The starting design is an antibody Fv set against the strands and loops of a DUF2171 domain-containing protein from Roseomonas. Every structure and binding outcome here comes from computation, and none from measurement.

Target sequence: MVDTTMIQEGMAVVDCQGEALGSVDHLGAGRLLLRQGAGPVRPIPLSEVSEVRGEAVVLQLSRSEVQRLKQRPDRESHTEA

Starting design: VH: QVQLQESGPGLVKPSETLSLTCTVSGFSDSDLNWHWVRQAPGKGLEWLGVILDEGYTAYNTPFTSRLTISVDTSKNQFSLKLSSVTAADTAVYYCARSENMVLEHWGQGTLVTVSS VL: EIVLTQSPDFQSVTPKEKVTITCRASQSVKRNLHWYQQKPDQSPKLLIKHASTLESGIPSRFSGSGSGTDFTLTINSLEAEDAATYYCQQTKNPLRTFGQGTKLEIK

Backbone model:
């Protein structure tokens, strides 16, 4: 069971193979907002978090799978618990 | 109970590599959250870098070409290597561990002098 | 890169006075700003985490406030043992950098 309440802004985000993806910009509406530079954040559903280890968030997705997620998902993020 | 202890040579010659080890004990988990911080005599704290789980490292901008932080989890040790040192690298070097993004635990520090 | 600038660099203070130290970030760190105290010849010690949360065991005369780019550390009734150097640190981005420090000395 993954305890996502331990996730904080500034934590590192790595893919399922341990490759660095970026950092946590913020959390909201069941999603982690991934910062990969100065551009738009990439929402990652918290269900894709496989582990929180210290100050690193490990995803169950690979880098390529993360890259296929849209950087601006639809409006649903505000209505989810 | 939680302890961090820096070790390594106190004197390093210019242009050589400064090499330090931090030995860690008293933690109940295996999380990596290990930092190096230094402080030149009479100066402020300078964050050098961190090593986190999965081998993720982040280095402060001035050090990206000279600094390596690595871990030996079998020995509960992590290390710092800083190449091509000059007198400006003379400092007290601290190892530290973060919890909840803050540096809760610090070693006592070790002075490294860079001198011919 | 996020730069933290503290003010003042140095302050000579009288016991029992209220002391205010500021930290300004070059871009918003929201509440990801922490304060440390370092007494002479000692390792730094955490005082305030996440802008305003007092670390366990720290006297209540210490408090922190602020959000975004402007932060304040306050010592409400200075004691002689509070003579030290104080540092802010940000953790909004992975570089986790410190401010340059503020040294307090007793008059």
């Amino acid at each position: 069971m993954v305890d996502t309440t331990m996730i904080q802004e500034g934590m590192a985000v790595v893919d399922c193979q341990g490759e660095a993806l970026g950092s946590v910009d913020h959390l909201g509406a069941g999603r982690l907002l991934l910062r990969q530079g100065a551009g738009p954040v990439r929402p990652i559903p918290l269900s894709e978090v496989s582990e929180v280890r210290g100050e690193a968030v490990v995803l169950q997705l690979s880098r390529s799978e993360v890259q296929r997620l849209k950087q601006r998902p639809d409006r649903e993020s505000h209505t989810e618990a | 109970q939680v302890q961090l202890q820096e070790s390594g040579p106190g004197l390093v010659k210019p242009s050589e590599t400064l090499s330090l080890t931090c030995t860690v004990s008293g933690f109940s988990d295996s999380d990596l959250n290990w930092h190096w911080v230094r402080q030149a005599p009479g100066k402020g704290l300078e964050w050098l870098g961190v090593i986190l789980d999965e081998g993720y490292t982040a280095y402060n901008t001035p050090f990206t070409s000279r600094l390596t932080i690595s871990v030996d989890t079998s020995k509960n040790q992590f290390s710092l290597k800083l190449s091509s040192v000059t007198a400006a690298d003379t400092a007290v070097y601290y190892c530290a561990r973060s919890e909840n993004m803050v540096l809760e635990h610090w070693g006592q520090g070790t002075l490294v002098t860079v001198s011919s | 890169e996020i730069v933290l600038t503290q003010s003042p660099d140095f302050q000579s203070v009288t016991p029992k006075e209220k002391v205010t130290i500021t930290c300004r970030a070059s871009q918003s760190v929201k509440r990801n700003l922490h304060w440390y105290q370092q007494k002479p010849d000692q390792s730094p010690k955490l005082l305030i985490k996440h802008a305003s949360t007092l670390e366990s065991g720290i006297p209540s005369r210490f408090s922190g406030s602020g959000s975004g780019t402007d932060f304040t550390l306050t010592i409400n009734s200075l004691e002689a043992e509070d003579a030290a150097t104080y540092y802010c640190q940000q953790t909004k981005n992975p570089l986790r950098t410190f401010g340059q420090g503020t040294k307090l000395e007793i008059k």

Numbering is sequential along each chain. Target E55 is surrounded by heavy-chain N33, L52, S98 and M101 and forms a salt bridge with light-chain R96. Target E9, on another loop, meets light-chain K30, N32 and K92. Heavy-chain D53 and E54 pair with target R53, while heavy-chain Y56 lies over target A12, V14 and A20. Each mutant is compared with the parent sequence, meaning the best design so far.

Q: Heavy-chain N33R and M101K come with light-chain K30H. Both original heavy-chain residues hydrogen-bond to target E55, and the lysine pairs with target E9. What is the predicted effect on affinity?

A: Predicted affinity falls sharply, and the parent sequence stays. No reliable pose emerges. Positive charges might seem suited to target E55, but long charged side chains may fit poorly in its crowded surroundings.

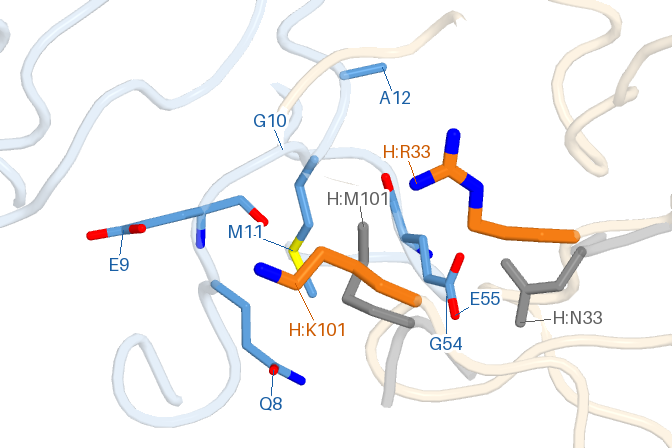
Heavy-chain M101K and N33R are overlaid on the parent pose near target G10, M11 and E55, with old side chains gray, new ones orange and target residues blue. Throughout, dashed lines are the polar contacts of just the one model drawn; the discussion ignores those that don't recur across predictions.

Q: Heavy-chain D31 rests against target G54, and light-chain N32 hydrogen-bonds to target E9. Would mutating them, as D31L and N32E, be a step backward?

A: Yes, predicted binding worsens greatly, and both mutations are dropped. The mutant cannot be placed with confidence. Repulsion between the new glutamate and target E9 is one plausible cause.

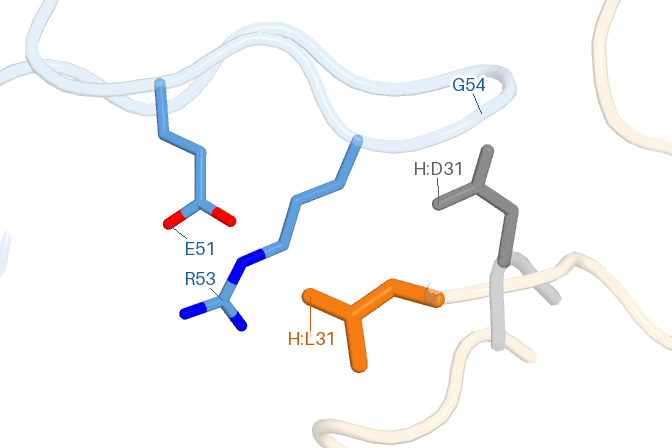
Heavy-chain D31L is shown with target E51, R53 and G54.

Q: Light-chain K30R replaces a partner of target E9, and light-chain N93D changes a residue with no lasting contact. How does this mutant stack up against the parent sequence?

A: It is ahead on predicted binding and becomes the parent sequence. The arginine keeps the salt bridge and also reaches target H26, while the aspartate makes no steady contact. The arginine's broader tip may explain the gain, although light-chain K92 loses its bonds to target E9 and the D25 backbone.

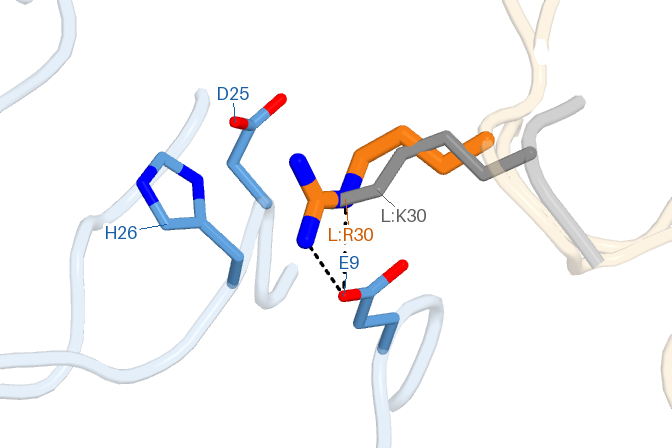
Light-chain K30R is shown with target E9, D25 and H26.

Q: Heavy-chain Y56 covers target A12 and A20, heavy-chain S98 hydrogen-bonds to target E55, and light-chain N32 to target E9. Could Y56I, S98Y and N32Y together give a tighter hold?

A: No, the predicted hold is much looser, and the mutant is discarded. Its pose is uncertain. Two bulky rings replace small hydrogen-bonding groups and may crowd the target's glutamates.

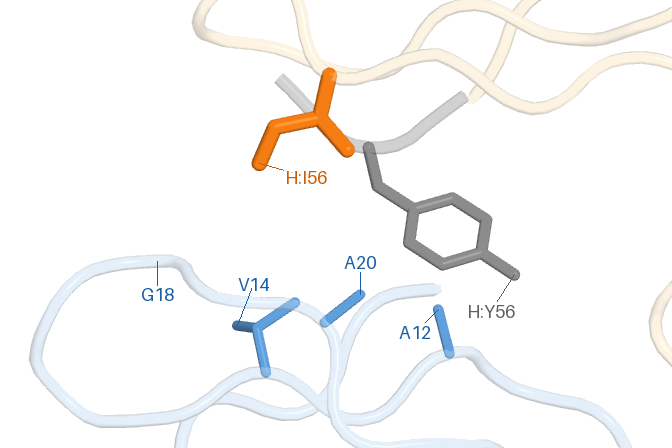
Heavy-chain Y56I is overlaid on the parent pose near target A12, V14 and A20.

Q: Heavy-chain D31 and N33 now hydrogen-bond to the backbone of target G54 and E55, respectively. Should D31N with N33D go into the affinity-maturation round?

A: No, the pair seems to undermine predicted binding severely, leaving no dependable pose. The new aspartate lacks asparagine's side-chain hydrogen-bond donor and would put negative charge beside target E55, which may account for the loss.

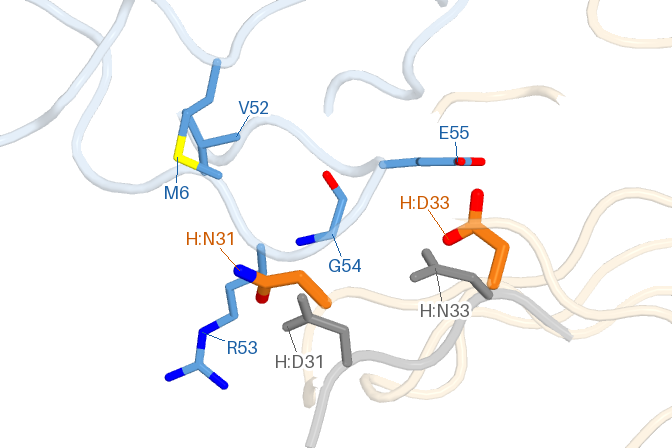
Heavy-chain D31N and N33D are overlaid on the parent pose near target R53, G54 and E55.

Q: Heavy-chain M101 nestles among target Q8, G10, M11 and E55, and light-chain K92 pairs with target D25. How do M101R and K92R affect affinity?

A: Computed affinity drops steeply, so neither is kept. No convincing complex forms in the model. The light-chain mutation preserves charge, so suspicion falls more on putting a large charged group in the nonpolar methionine's place.

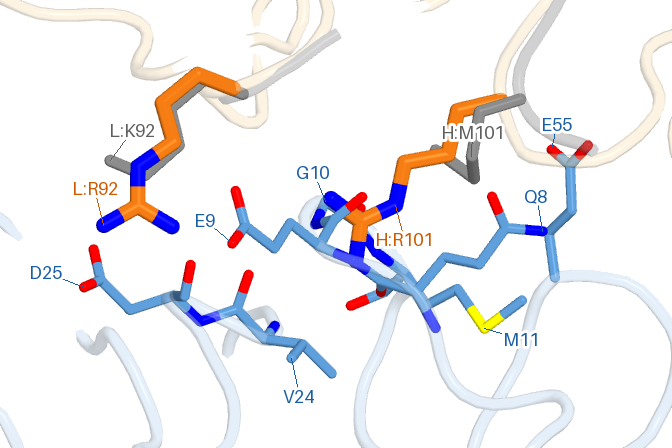
Heavy-chain M101R and light-chain K92R are overlaid on the parent pose near target G10, M11, D25 and E55.

Q: Heavy-chain N100F replaces a hydrogen-bond partner of target Q8, and heavy-chain M101G removes the side chain lying against target G10 and M11. Would this pair be a step backward?

A: Yes, modelled binding is far worse, and the parent sequence stands. The new contacts cannot be established, but glycine probably leaves a gap and loosens the loop, and a phenyl ring cannot reproduce the hydrogen bond.

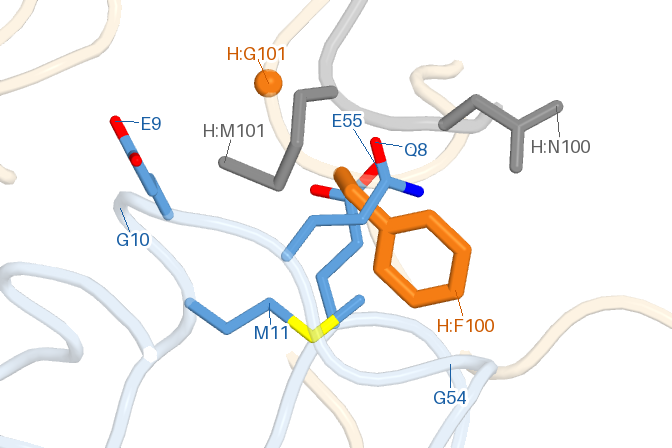
Heavy-chain N100F and M101G are overlaid on the parent pose near target Q8, G10, M11 and E55.

Q: Heavy-chain D31P and L52P replace residues touching target G54 and E55, respectively. How does this mutant compare with the parent sequence?

A: It is far behind on predicted binding and is set aside, with no trustworthy pose. Proline restricts the backbone and lacks an amide hydrogen, so either mutation could distort the loops meeting this part of the target.

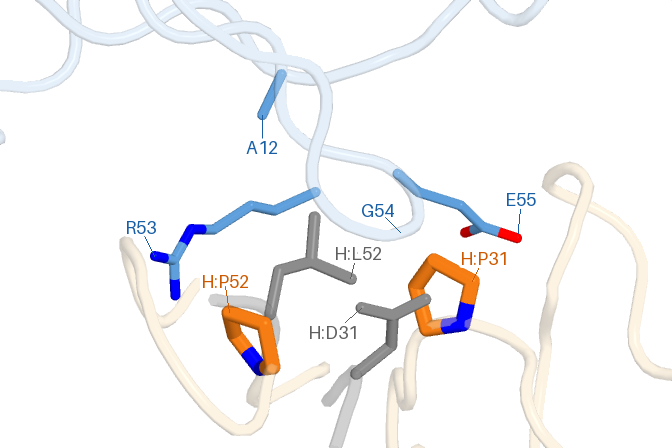
Heavy-chain D31P and L52P are overlaid on the parent pose near target R53, G54 and E55.

Q: Light-chain T91 grazes target E9 and G10, and light-chain P94 leans on target S23. Could T91S with P94A tighten the hold?

A: Yes, the predicted hold is tighter, and both enter the parent sequence. The serine still grazes the same residues, and the alanine only brushes target G10. Light-chain K92 trades its salt bridge with target D25 for a backbone hydrogen bond to target R35, and heavy-chain N100 takes over packing against target Q8 from heavy-chain M101. The mutated residues' own contacts do not explain the gain; their smaller size may let the loop settle differently.

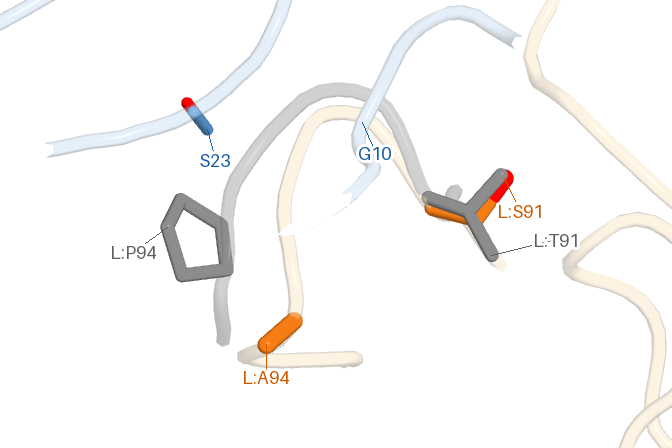
Light-chain T91S and P94A are shown with target G10 and S23.

Q: Heavy-chain D31S and S98D alter hydrogen-bond partners of target G54 and E55, and light-chain K92Y replaces the lysine beside target R35. Do they belong in the affinity-maturation round?

A: No, they are predicted to weaken binding greatly, and the pose is unresolved. An aspartate in place of serine's hydroxyl would probably repel target E55, masking whatever the tyrosine contributes.

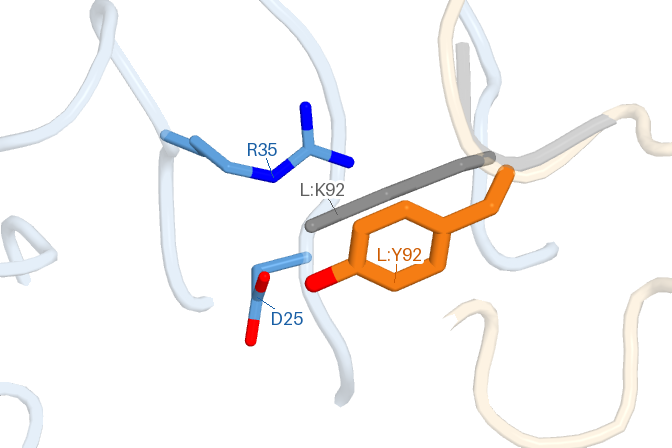
Light-chain K92Y is overlaid on the parent pose near target D25 and R35.

Q: Heavy-chain Y56 touches target A12 and A20, heavy-chain M101 touches target G10, M11 and E55, and light-chain R30 touches target E9 and H26. What do Y56F, M101L and R30K do to affinity?

A: Predicted affinity decreases greatly, and none is retained. The phenylalanine moves to target V14, G18 and V58, the leucine keeps methionine's partners, and the lysine holds target E9 but not H26. Light-chain hydrogen bonds to target S23 appear, while heavy-chain D31 and N33 lose theirs to the target backbone. These conservative mutations may together unseat the heavy chain.

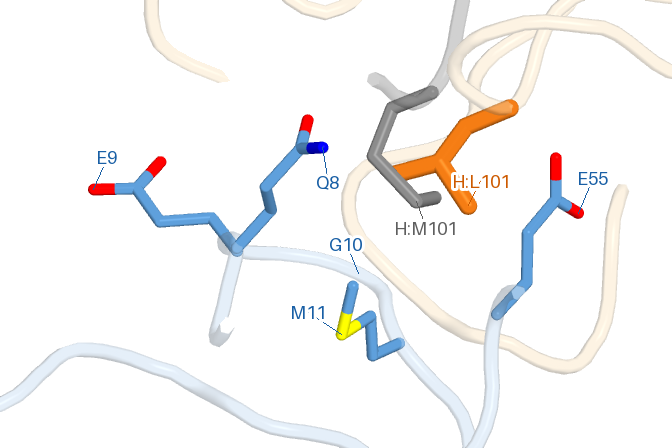
Heavy-chain M101L is shown with target G10, M11 and E55.

Q: Heavy-chain L52 meets target E55, heavy-chain Y56 meets target A12 and A20, and heavy-chain N100 bonds to target Q8. Would L52K, Y56V and N100S set the binder back?

A: Yes, expected binding is much worse, and the parent sequence is unchanged. With no credible pose, the cause is uncertain. Valine and serine may be too short to reach their partners, and lysine may pack less well than leucine.

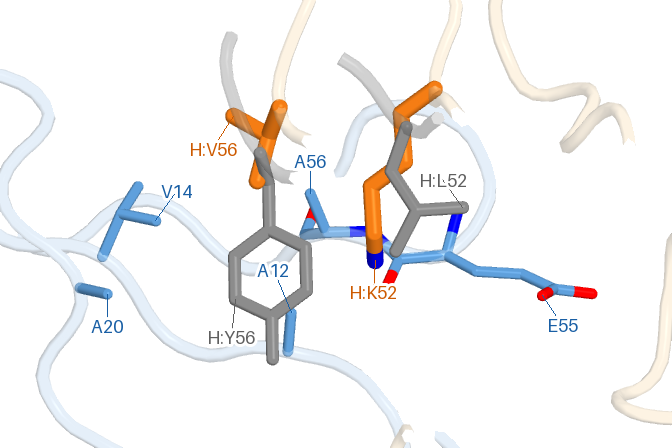
Heavy-chain L52K and Y56V are overlaid on the parent pose near target A12, A20 and E55.

Q: Heavy-chain E54 touches target V14 and V58 and pairs with R53, close to target E51. Light-chain K92 lies against target R35. How does the E54F and K92F mutant stack up?

A: It comes out ahead in predicted binding and is the new parent sequence. Heavy-chain F54 lies against target E51, R53, A56 and V58. Light-chain F92 spreads over target E9, D25 and R35, keeping the backbone hydrogen bond, and light-chain R30 gains a salt bridge to target D25. Each mutation replaces a like-charge encounter with aromatic packing, which may outweigh the lost salt bridge to target R53. Neither can be credited alone.

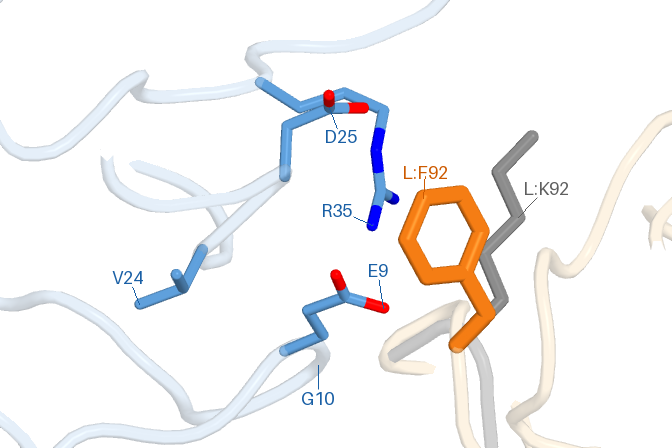
Light-chain K92F is shown with target E9, D25 and R35.

Q: Heavy-chain L32 has no steady contact, heavy-chain F54 covers target E51, R53, A56 and V58, and light-chain N32 bonds to target E9. Could heavy-chain L32T and F54L with light-chain N32H give a firmer hold?

A: No, the modelled hold is far looser, and the mutant is dropped. The leucine reaches only target R53, and the threonine finds no partner. The histidine keeps the hydrogen bond to target E9 and adds packing, but heavy-chain contacts with target Q8 disappear. Reduced heavy-chain coverage or altered loop support may be responsible.

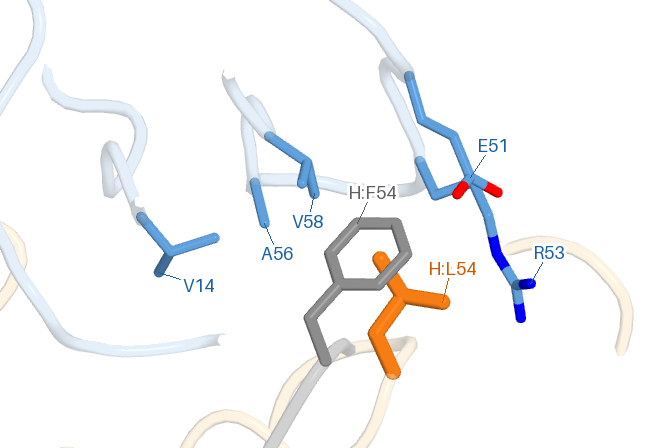
Heavy-chain F54L is shown with target E51, R53, A56 and V58.

Q: Heavy-chain D53 forms a salt bridge with target R53, and light-chain N32 hydrogen-bonds to target E9. Should D53G with N32H go forward into affinity maturation?

A: No, the pair appears to damage predicted binding badly. The histidine again bonds to and lies against target E9, but the glycine merely skims target R53 and A56. Losing the remaining salt bridge to target R53 is the likeliest explanation.

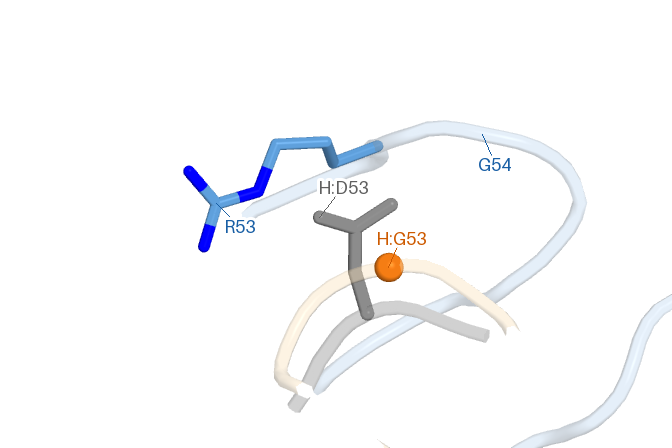
Heavy-chain D53G is shown with target R53 and G54.

Q: Heavy-chain G55K and A58I change residues without steady contacts, and light-chain N32H changes a hydrogen-bond partner of target E9. What is the effect on affinity?

A: Predicted affinity increases, and all three join the parent sequence. The histidine bonds to and packs against target E9, the isoleucine brushes target A12 and A20, and the lysine has no steady partner. The pose shifts, bringing heavy-chain L32 onto target R53 and G54 as heavy-chain F54 leaves target E51 and R53. Since light-chain N32H also occurs in two much poorer mutants, the benefit may lie in the combination and its new seating.

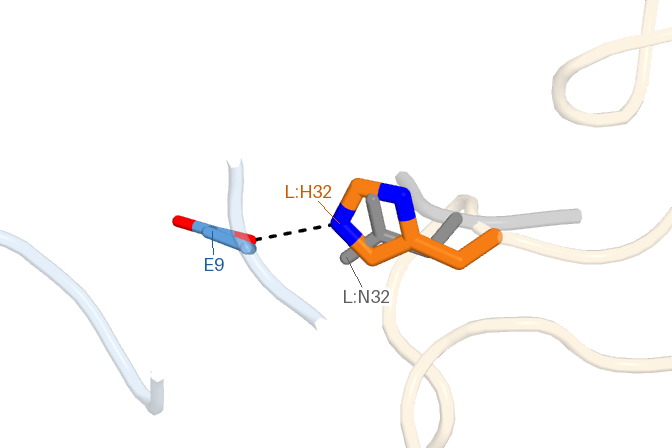
Light-chain N32H is shown with target E9.

Q: Light-chain H32 bonds to target E9, and light-chain F92 covers target E9, D25 and R35. Would H32R with F92P be a step backward?

A: Yes, predicted binding worsens markedly, and neither is kept. The arginine hardly reaches target E9. The proline only grazes target G10, S23, V24 and R35, and the backbone bond to R35 is gone. These losses probably outweigh a new backbone hydrogen bond between heavy-chain N100 and target E55.

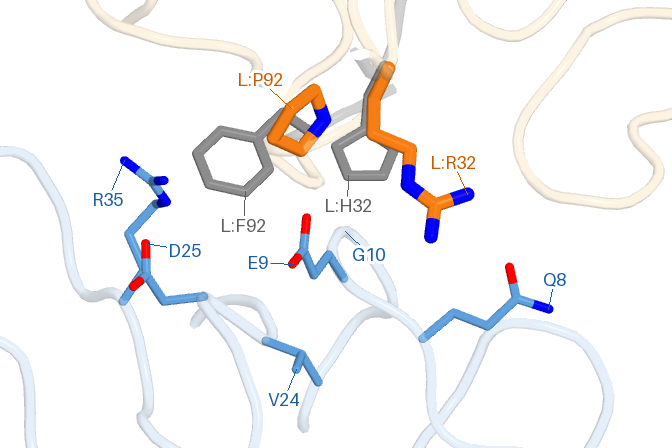
Light-chain F92P and H32R are shown with target E9, D25 and R35.

The best design overall carries heavy-chain E54F, G55K and A58I with light-chain K30R, N32H, T91S, K92F, N93D and P94A. It is predicted to bind far better than the starting design, and its interface is modelled with confidence.

Final design: VH: QVQLQESGPGLVKPSETLSLTCTVSGFSDSDLNWHWVRQAPGKGLEWLGVILDFKYTIYNTPFTSRLTISVDTSKNQFSLKLSSVTAADTAVYYCARSENMVLEHWGQGTLVTVSS VL: EIVLTQSPDFQSVTPKEKVTITCRASQSVRRHLHWYQQKPDQSPKLLIKHASTLESGIPSRFSGSGSGTDFTLTINSLEAEDAATYYCQQSFDALRTFGQGTKLEIK

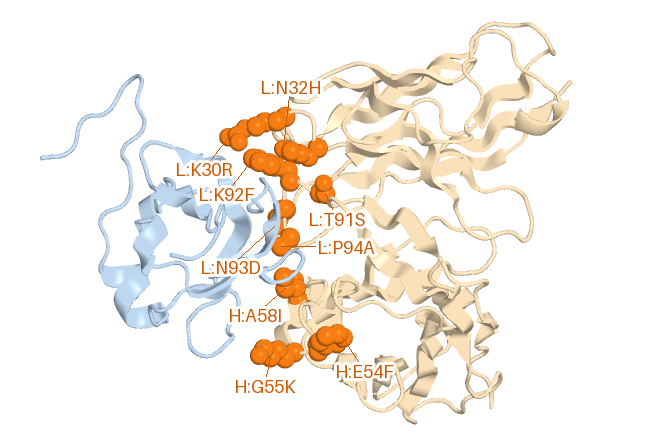
The final complex is shown with the target pale blue, the binder pale orange and side chains that differ from the start as orange spheres.

The predictions favor a binder that grips both target E55 and target E9. Around E55, they favor small hydrogen-bonding groups at heavy-chain N33 and S98, nonpolar packing from heavy-chain L52 and M101, and a positive charge at light-chain R96. Around target E9, D25 and R35, they favor a far-reaching cation at light-chain R30, a compact hydrogen-bond partner at light-chain H32, and an uncharged ring at light-chain F92. Acidic heavy-chain D53 pairs with target R53, aromatic heavy-chain Y56 covers target V14 and V58, and light-chain D93 and the small A94 bond to target S23.

The predictions disfavor acids next to the target's glutamates, bulk in place of the small residues around target E55, charge or glycine at heavy-chain 101, loss of the acid at heavy-chain 53, and new prolines at contact positions. Every mutant combines mutations, so these preferences are inferences from combinations.